# Fitting a nanobody to phosphoheptose isomerase

This site on phosphoheptose isomerase posed a problem of mixed chemistry. Charged side chains lay among aromatic and aliphatic ones, so a binder had to cover nonpolar surface while compensating polar groups for the water it displaced. All structures and binding effects described here came from computational prediction rather than laboratory measurement.

Target sequence: MKYVVDIDGTICFPGEGDAVYTHARPREDRIRRINQLYIEGNEVIYLTSRGMGRYNNDRQKAHDEFYEFTKKQLCEWGCMFDALYLGKPSGDIYIDDKGVSDHEFFN

Starting nanobody: QLQLVESGGGLVQAGGSLRLSCTASGSVYVFGWFRQGPGKEREFVASINFDIGIIYYVDSVKGRFTISRDNAKNTLYLQMNSLKSEDTAVYYCAAKDRGGGDNIRHWGKGTRVTVSS

Predicted structure:
């Protein structure tokens, strides 16, 4: 099965202000659960809106600014994944027929 | 159909070394090893993801096992050093190809590694 997983607020607690990404703290119980999906043979993809608010949804600029940092951070947290994508449109609510809230998934 | 062929298994004394090989018949973006010990479930050992450039190891083998590749031969290696009896298992090569709509993991038939004390 293919899982597309959000980062900030989902597998980590965001930092404050300018340190929103650099001081994010991993949610280790959630990371272990997502890693178990990977270990069981599922495809795990992280998709994030990091940088999209800063660059008014310019996907290339968000990628250029944050991809390498985010990839390194996920590795430092011990996340196992098949791909990382920046460029998720920044939004307040996401409506999708395949969507599951983090609260519902992890509880 | 993607084919994976393992070799290099055998009997070795504790503290010894073995090198496993796996050759893929086609293009893959994730290439790795799983193992199944006696009476245990299959567990992840190590993998390399060519798209993101990351190598993963399970904690129990870190520092003892090394994954490497020969792109010209489309071959993945697992160098296993400082072997312990708990490393006794059938080792399976596994890969993900870019083809097909399902993006499924493919498996080799396995190669047996026995570590004697």
């Amino acid at each position: 099965m293919k899982y597309v997983v959000d980062i900030d607020g989902t597998i980590c607690f965001p930092g404050e202000g300018d340190a929103v990404y650099t001081h994010a703290r991993p949610r280790e119980d959630r990371i272990r659960r997502i890693n178990q999906l990977y270990i069981e043979g599922n495809e795990v993809i992280y998709l994030t809106s990091r940088g999209m608010g800063r660059y008014n949804n310019d996907r290339q600029k968000a990628h250029d600014e944050f991809y390498e940092f985010t990839k390194k951070q996920l590795c430092e947290w011990g996340c196992m994944f098949d791909a990382l994508y920046l460029g998720k449109p920044s939004g307040d609510i996401y409506i999708d027929d395949k969507g599951v809230s983090d609260h519902e998934f992890f509880n | 159909q993607l084919q994976l062929v393992e070799s290099g298994g055998g009997l070795v004394q504790a503290g010894g070394s073995l090198r496993l090989s796996c050759t893929a018949s086609g293009s893959v973006y994730v290439f790795g090893w799983f193992r199944q010990g006696p009476g245990k479930e299959r567990e992840f050992v190590a993998s390399i993801n060519f798209d993101i450039g990351i190598i993963y190891y399970v904690d129990s083998v870190k520092g003892r096992f090394t994954i490497s590749r020969d792109n010209a031969k489309n071959t993945l290696y697992l160098q296993m050093n400082s072997l312990k009896s708990e490393d006794t298992a059938v080792y399976y090569c596994a890969a993900k190809d870019r083809g097909g709509g399902d993006n499924i993991r493919h498996w080799g038939k396995g190669t047996r590694v026995t570590v004697s004390s």

Numbering is sequential along each chain, with no antibody scheme. Each candidate was made from the reference, the best design so far, and compared with it. The first reference was the starting nanobody, which had no reliable predicted position on the target.

## The binding loops and their flanking strands

The thing to know about Tyr29Gln + Tyr56Leu is that it weakened the predicted interaction. The binder gave up two aromatic rings, in its first binding loop (CDR1) and beside its second (CDR2), but neither design was placed securely enough to identify lost contacts.

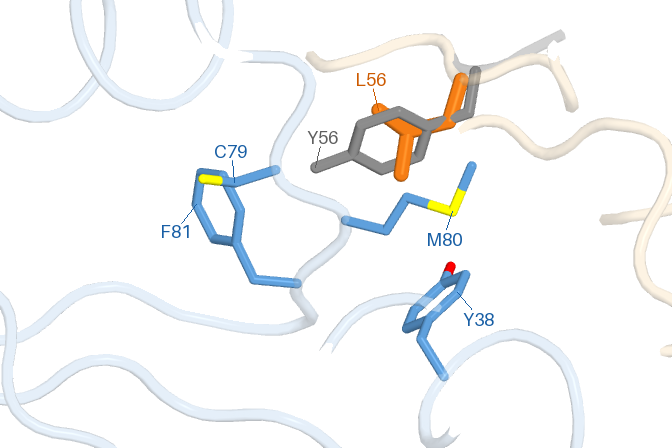
Tyr56Leu is shown with the old side chain in gray, the new in orange, and target Tyr38, Cys79, Met80 and Phe81 in blue. Each close-up shows one of several predicted models, with close polar atoms joined by dashes; the description keeps to bonds found in a majority of the models.

Relative to the reference, Ser47Arg + Asn49Asp seemed to disfavor complex formation in the model. It put opposite charges on the strand leading into CDR2, with no dependable target partner for either.

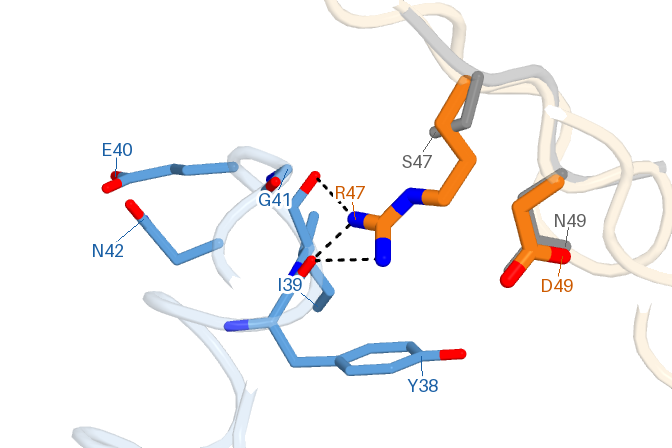
Ser47Arg + Asn49Asp appears with target Tyr38 through Asn42, the old binder overlaid on the new pose.

For Asn49Arg + Tyr56Phe, the predicted binding outlook was negative. One mutation added a long cation and the other removed a hydroxyl, but the placement stayed too uncertain to explain the decline.

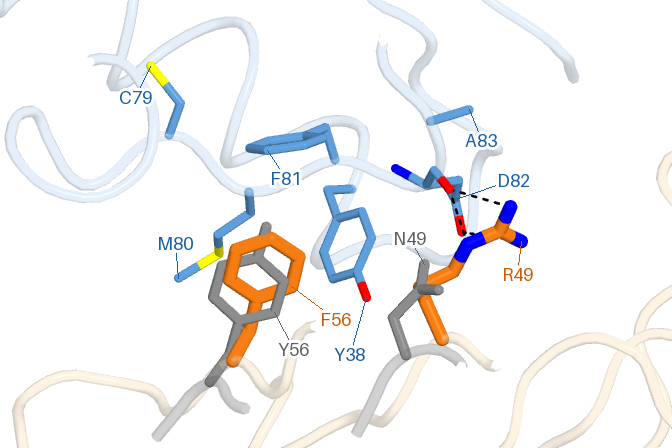
Asn49Arg + Tyr56Phe is drawn with target Tyr38 and Cys79 through Ala83.

With Lys96His + Asn103Tyr, the binder was expected to hold the target more loosely. Two rings replaced flexible polar side chains in the third loop, CDR3, without settling its orientation.

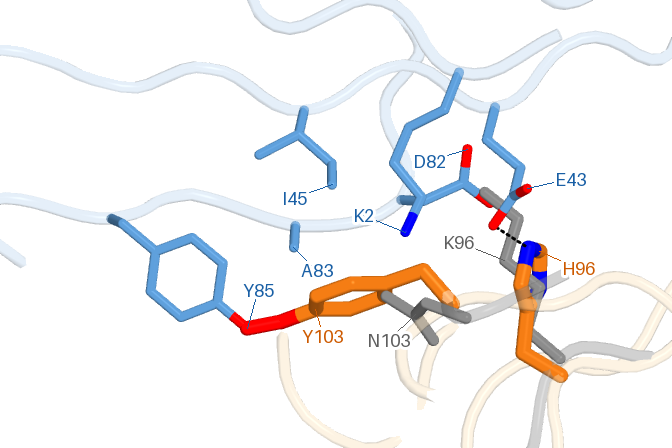
Lys96His + Asn103Tyr appears with target Lys2, Glu43 and Asp82, the old binder superimposed on the new pose.

The main point about Asn49Ser + Tyr56Leu is that it weakened the modelled interaction. Both side chains flanking CDR2 became smaller, and the docking remained doubtful. Leu56 had now appeared in two poorer candidates, though never alone.

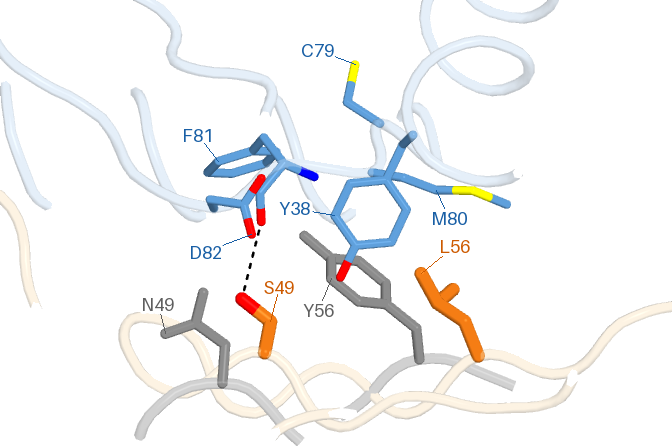
Asn49Ser + Tyr56Leu is shown with target Tyr38 and Cys79 through Asp82.

Compared with the reference, Tyr56Gln + Lys96Val was predicted to disfavor the complex. The binder lost a ring and a positive charge, with no trustworthy geometry to show which mattered.

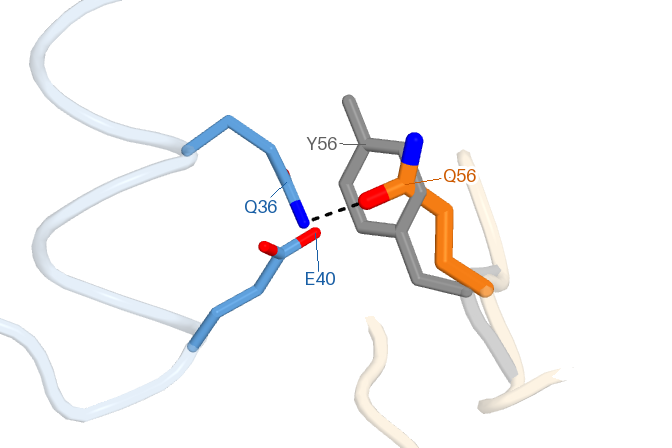
Tyr56Gln appears with target Gln36 and Glu40, the old binder aligned to the new pose.

Ile52Lys had a negative computed binding outlook. Charging a hydrophobic CDR2 position may have made it costlier to bury, although no reliable contacts supported that inference.

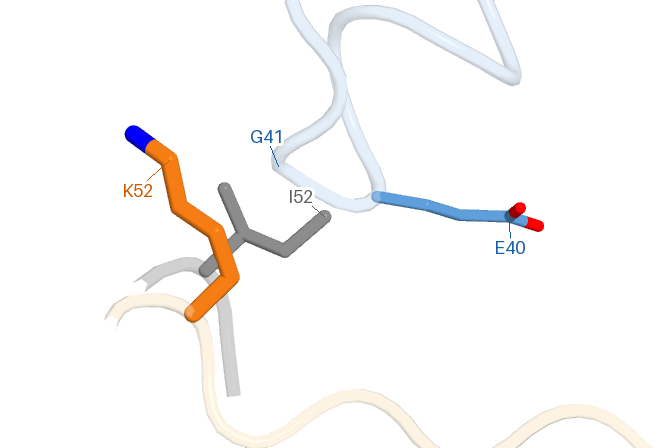
Ile52Lys appears with target Glu40 and Gly41, the old binder overlaid on the new pose.

Carrying Ile54Phe + Tyr56Trp, the binder was predicted to bind about as before. Extra aromatic surface around CDR2 produced no convincing placement, and the mutations were not kept.

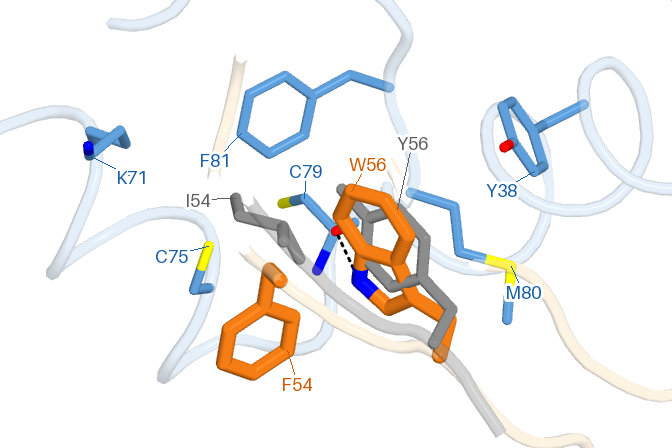
Ile54Phe + Tyr56Trp is drawn with target Tyr38, Lys71, Cys75 and Phe81.

Ile54Val + Lys96Ala weakened the predicted interaction. It trimmed side chains in CDR2 and CDR3, and the unresolved complex offered no structural explanation.

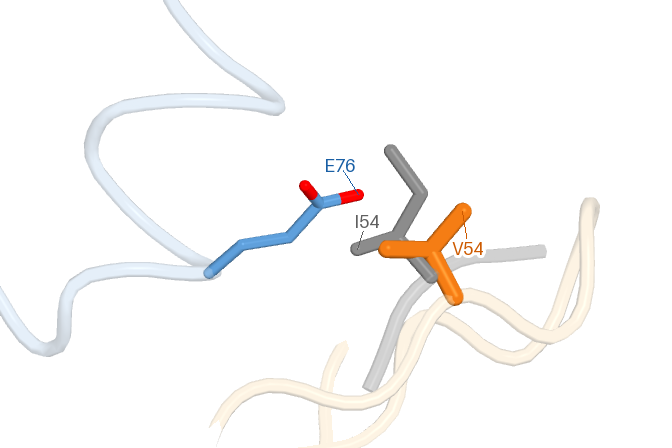
Ile54Val appears with target Glu76, the old binder superimposed on the new pose.

## Around CDR1 and CDR3

Against the reference, still the starting nanobody, Val30Glu + Asn103Lys seemed to disfavor the modelled complex. An acid entered CDR1 and a base entered CDR3, but neither could be assigned a partner.

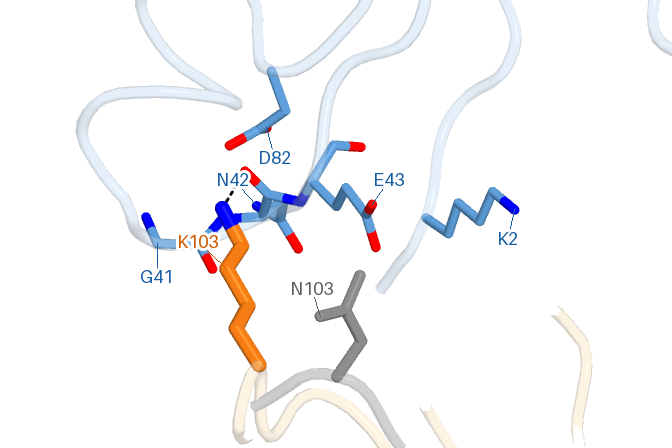
Asn103Lys is shown with target Lys2, Glu43 and Asp82.

For Lys96Arg + Asn103Ile, the predicted binding outlook was strongly positive, and this candidate became the reference. The nanobody now took a well-defined position. Its Arg96 formed a salt bridge with target Asp82, lay against Tyr38, and hydrogen-bonded to the backbone of Tyr38 and Asn42. Binder Ile103 rested against target Glu43.

Arginine's flat guanidinium group can donate hydrogen bonds across a wider span than lysine's amine, which plausibly suited this cluster of acceptors. The mutations came together, however, so neither earned the credit alone.

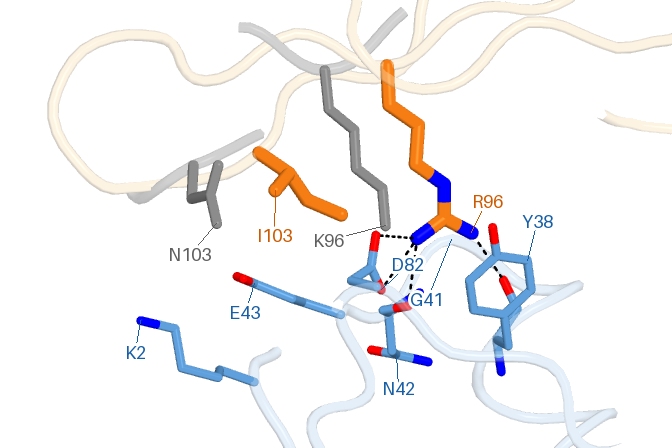
Lys96Arg + Asn103Ile is drawn with target Tyr38, Asn42, Glu43 and Asp82.

With Tyr29Asp + Ile54Asn, the binder was expected to bind far more loosely. In the reference, its Tyr29 leaned on and hydrogen-bonded to target Asp82, while its Ile54 contacted target Lys71, Cys75 and Phe81. The candidate had no dependable placement. Repulsion between acids, a polar amide on a largely nonpolar patch, or both could have been responsible.

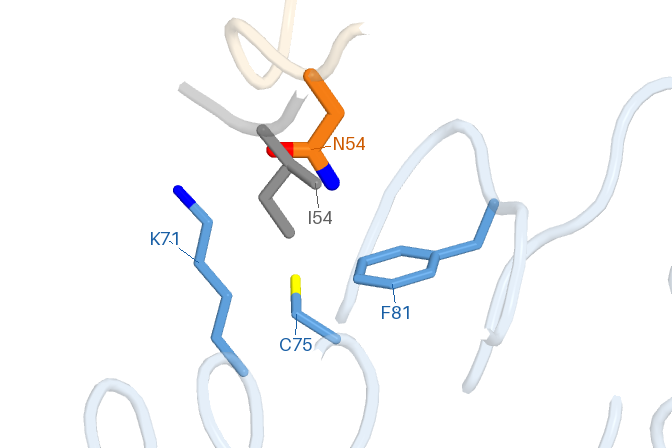
Ile54Asn is shown with target Lys71, Cys75 and Phe81.

The thing to know about Tyr29Asn + Arg98Leu is that it greatly weakened the predicted interaction. The docking again became uncertain. Leucine could not reproduce the salt bridge from binder Arg98 to target Glu43, and asparagine may have been too short to replace tyrosine against target Asp82. Both replacements of Tyr29 accompanied large losses, but neither isolated its role.

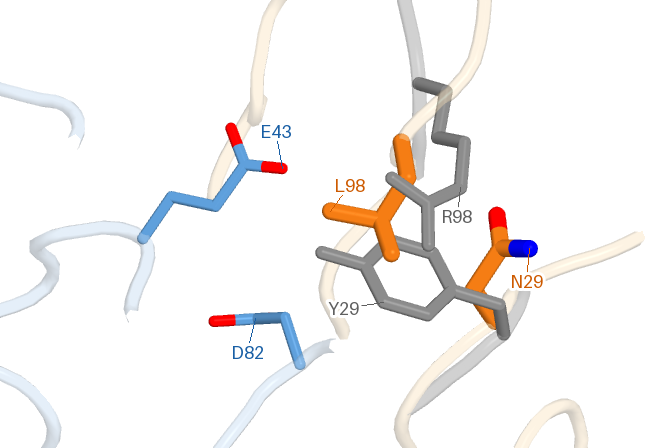
Tyr29Asn + Arg98Leu appears with target Glu43 and Asp82, the candidate overlaid on the earlier design's pose.

## Along the target's helices and adjoining loops

Relative to the reference, Ile54Trp was predicted to favor complex formation, and it was carried forward. Isoleucine had touched target Lys71, Cys75 and Phe81, whereas tryptophan lay against Cys75 and Glu76. Binder Ile52 now met target Lys71, and binder Arg98 gained a hydrogen bond to the Asp82 backbone. Meanwhile, binder Asn49 and Tyr56 lost their bonds to the backbone of target Asp82 and Phe81, respectively. The broad indole and the rearrangement around it apparently outweighed those losses.

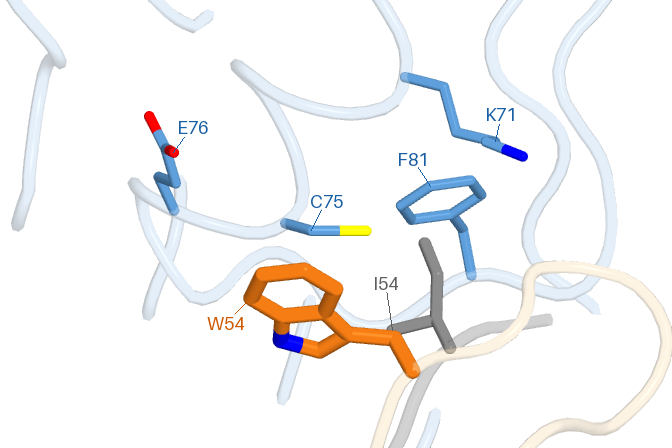
Ile54Trp is drawn with target Lys71, Cys75, Glu76 and Phe81.

For Arg105Tyr, the computed binding outlook was negative, so the reference stood. Both side chains contacted target Gly41, but only arginine hydrogen-bonded to the Glu40 backbone. A bond from the backbone of binder Gly101 to target Lys2 also disappeared. Carbonyls at a helix end often welcome a positive donor, which may explain why packing alone fell short.

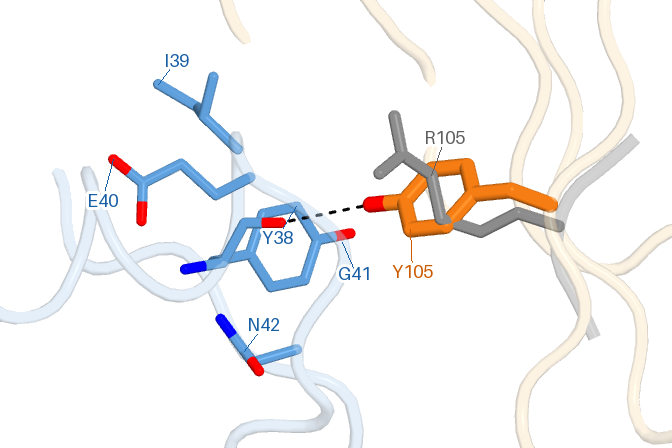
Arg105Tyr is shown with target Tyr38 through Asn42.

Once Val30Ser + Ile52Leu was introduced, the binder was predicted to bind more tightly, making this the new reference. Valine had only grazed target Tyr38, whereas serine's hydroxyl hydrogen-bonded to it. Leu52 kept contact with target Lys71 and Phe81 and reached Asp82, though its backbone no longer bonded to Lys71.

Binder Trp54 also gained packing against target Tyr38 and Met80 and a hydrogen bond to the Phe81 backbone. In exchange, binder Tyr56 lost its packing and hydrogen bond with target Cys79, and binder Arg105 no longer rested on Gly41. The benefit could have come from either mutation, directly or through the reseated tryptophan.

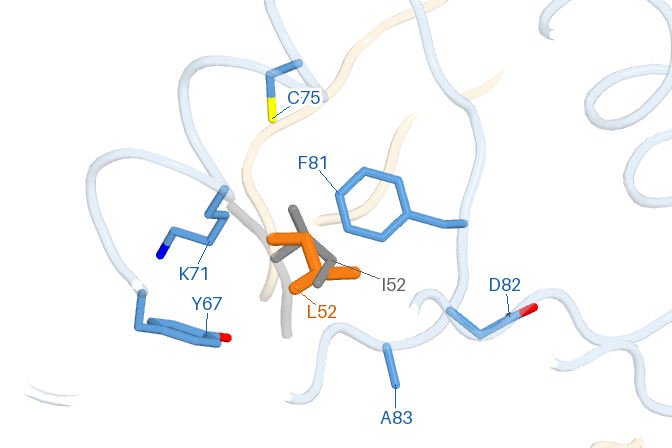
Ile52Leu is drawn with target Tyr67, Lys71, Phe81 and Asp82.

Trp54Ala + Arg98Lys sharply weakened the modelled interaction and was discarded. Alanine merely brushed target Cys75, where tryptophan had engaged Tyr38, Cys75, Met80 and Phe81. Lys98 kept the positive charge but lost the salt bridge to target Glu43 and found no lasting partner. Binder Ser30 and Asn49 also lost hydrogen bonds to target Tyr38 and the Phe81 backbone, and binder Leu52 parted from Asp82. Lost bulk and shorter reach were both plausible causes.

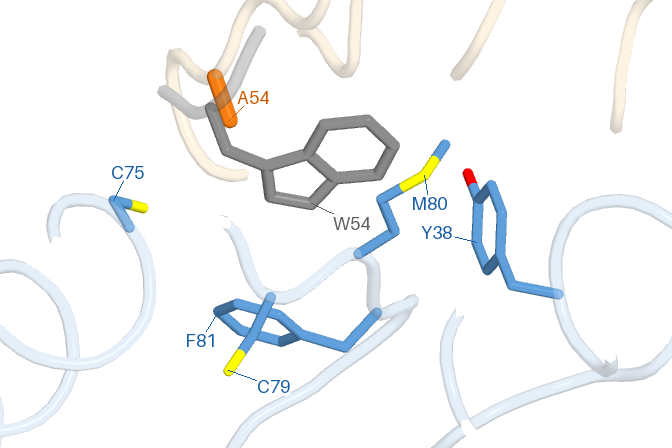
Trp54Ala is shown with target Tyr38, Cys75, Met80 and Phe81.

## The interface as a whole

The best design was Val30Ser + Ile52Leu + Ile54Trp + Lys96Arg + Asn103Ile. Its predicted binding was far better than the starting nanobody's, and its interface was modelled with confidence.

Final sequence: QLQLVESGGGLVQAGGSLRLSCTASGSVYSFGWFRQGPGKEREFVASINFDLGWIYYVDSVKGRFTISRDNAKNTLYLQMNSLKSEDTAVYYCAARDRGGGDIIRHWGKGTRVTVSS

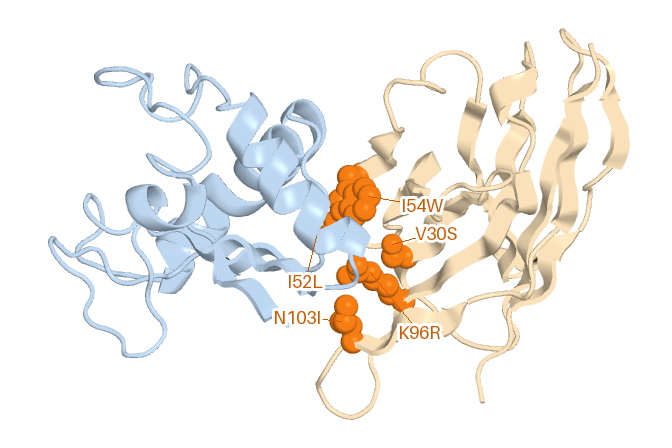
The final complex shows the target in pale blue, the binder in pale orange, and side chains changed from the start as orange spheres.

On the polar side of this site, the predictions favored arginines in the binder. Arg96, introduced with the aliphatic Ile103, linked target Tyr38, Asn42 and Asp82. Arg98 paired with target Glu43, and Arg105 bonded to the backbone of Ile39 and Glu40. Hydroxyl-bearing Tyr29 and Ser30 added hydrogen bonds to target Asp82 and Tyr38. Binder Asp102 remained near the like-charged target Glu43, a possible liability that went untested.

On the more hydrophobic side, the predictions favored a large aromatic at binder position 54, where tryptophan supplied both packing and a hydrogen bond, alongside an aliphatic Leu52. The binder's unchanged Phe34, Phe44 and Tyr56 together covered target Ile39, Gly78 and Met80, while its Asn49 bonded to the Phe81 backbone.

Single mutations argued against tyrosine at 105 and, without a reliable structure, lysine at 52. With the caution due to paired mutations, the predictions also favored keeping Tyr29 and Arg98 and avoiding small or polar side chains at 54.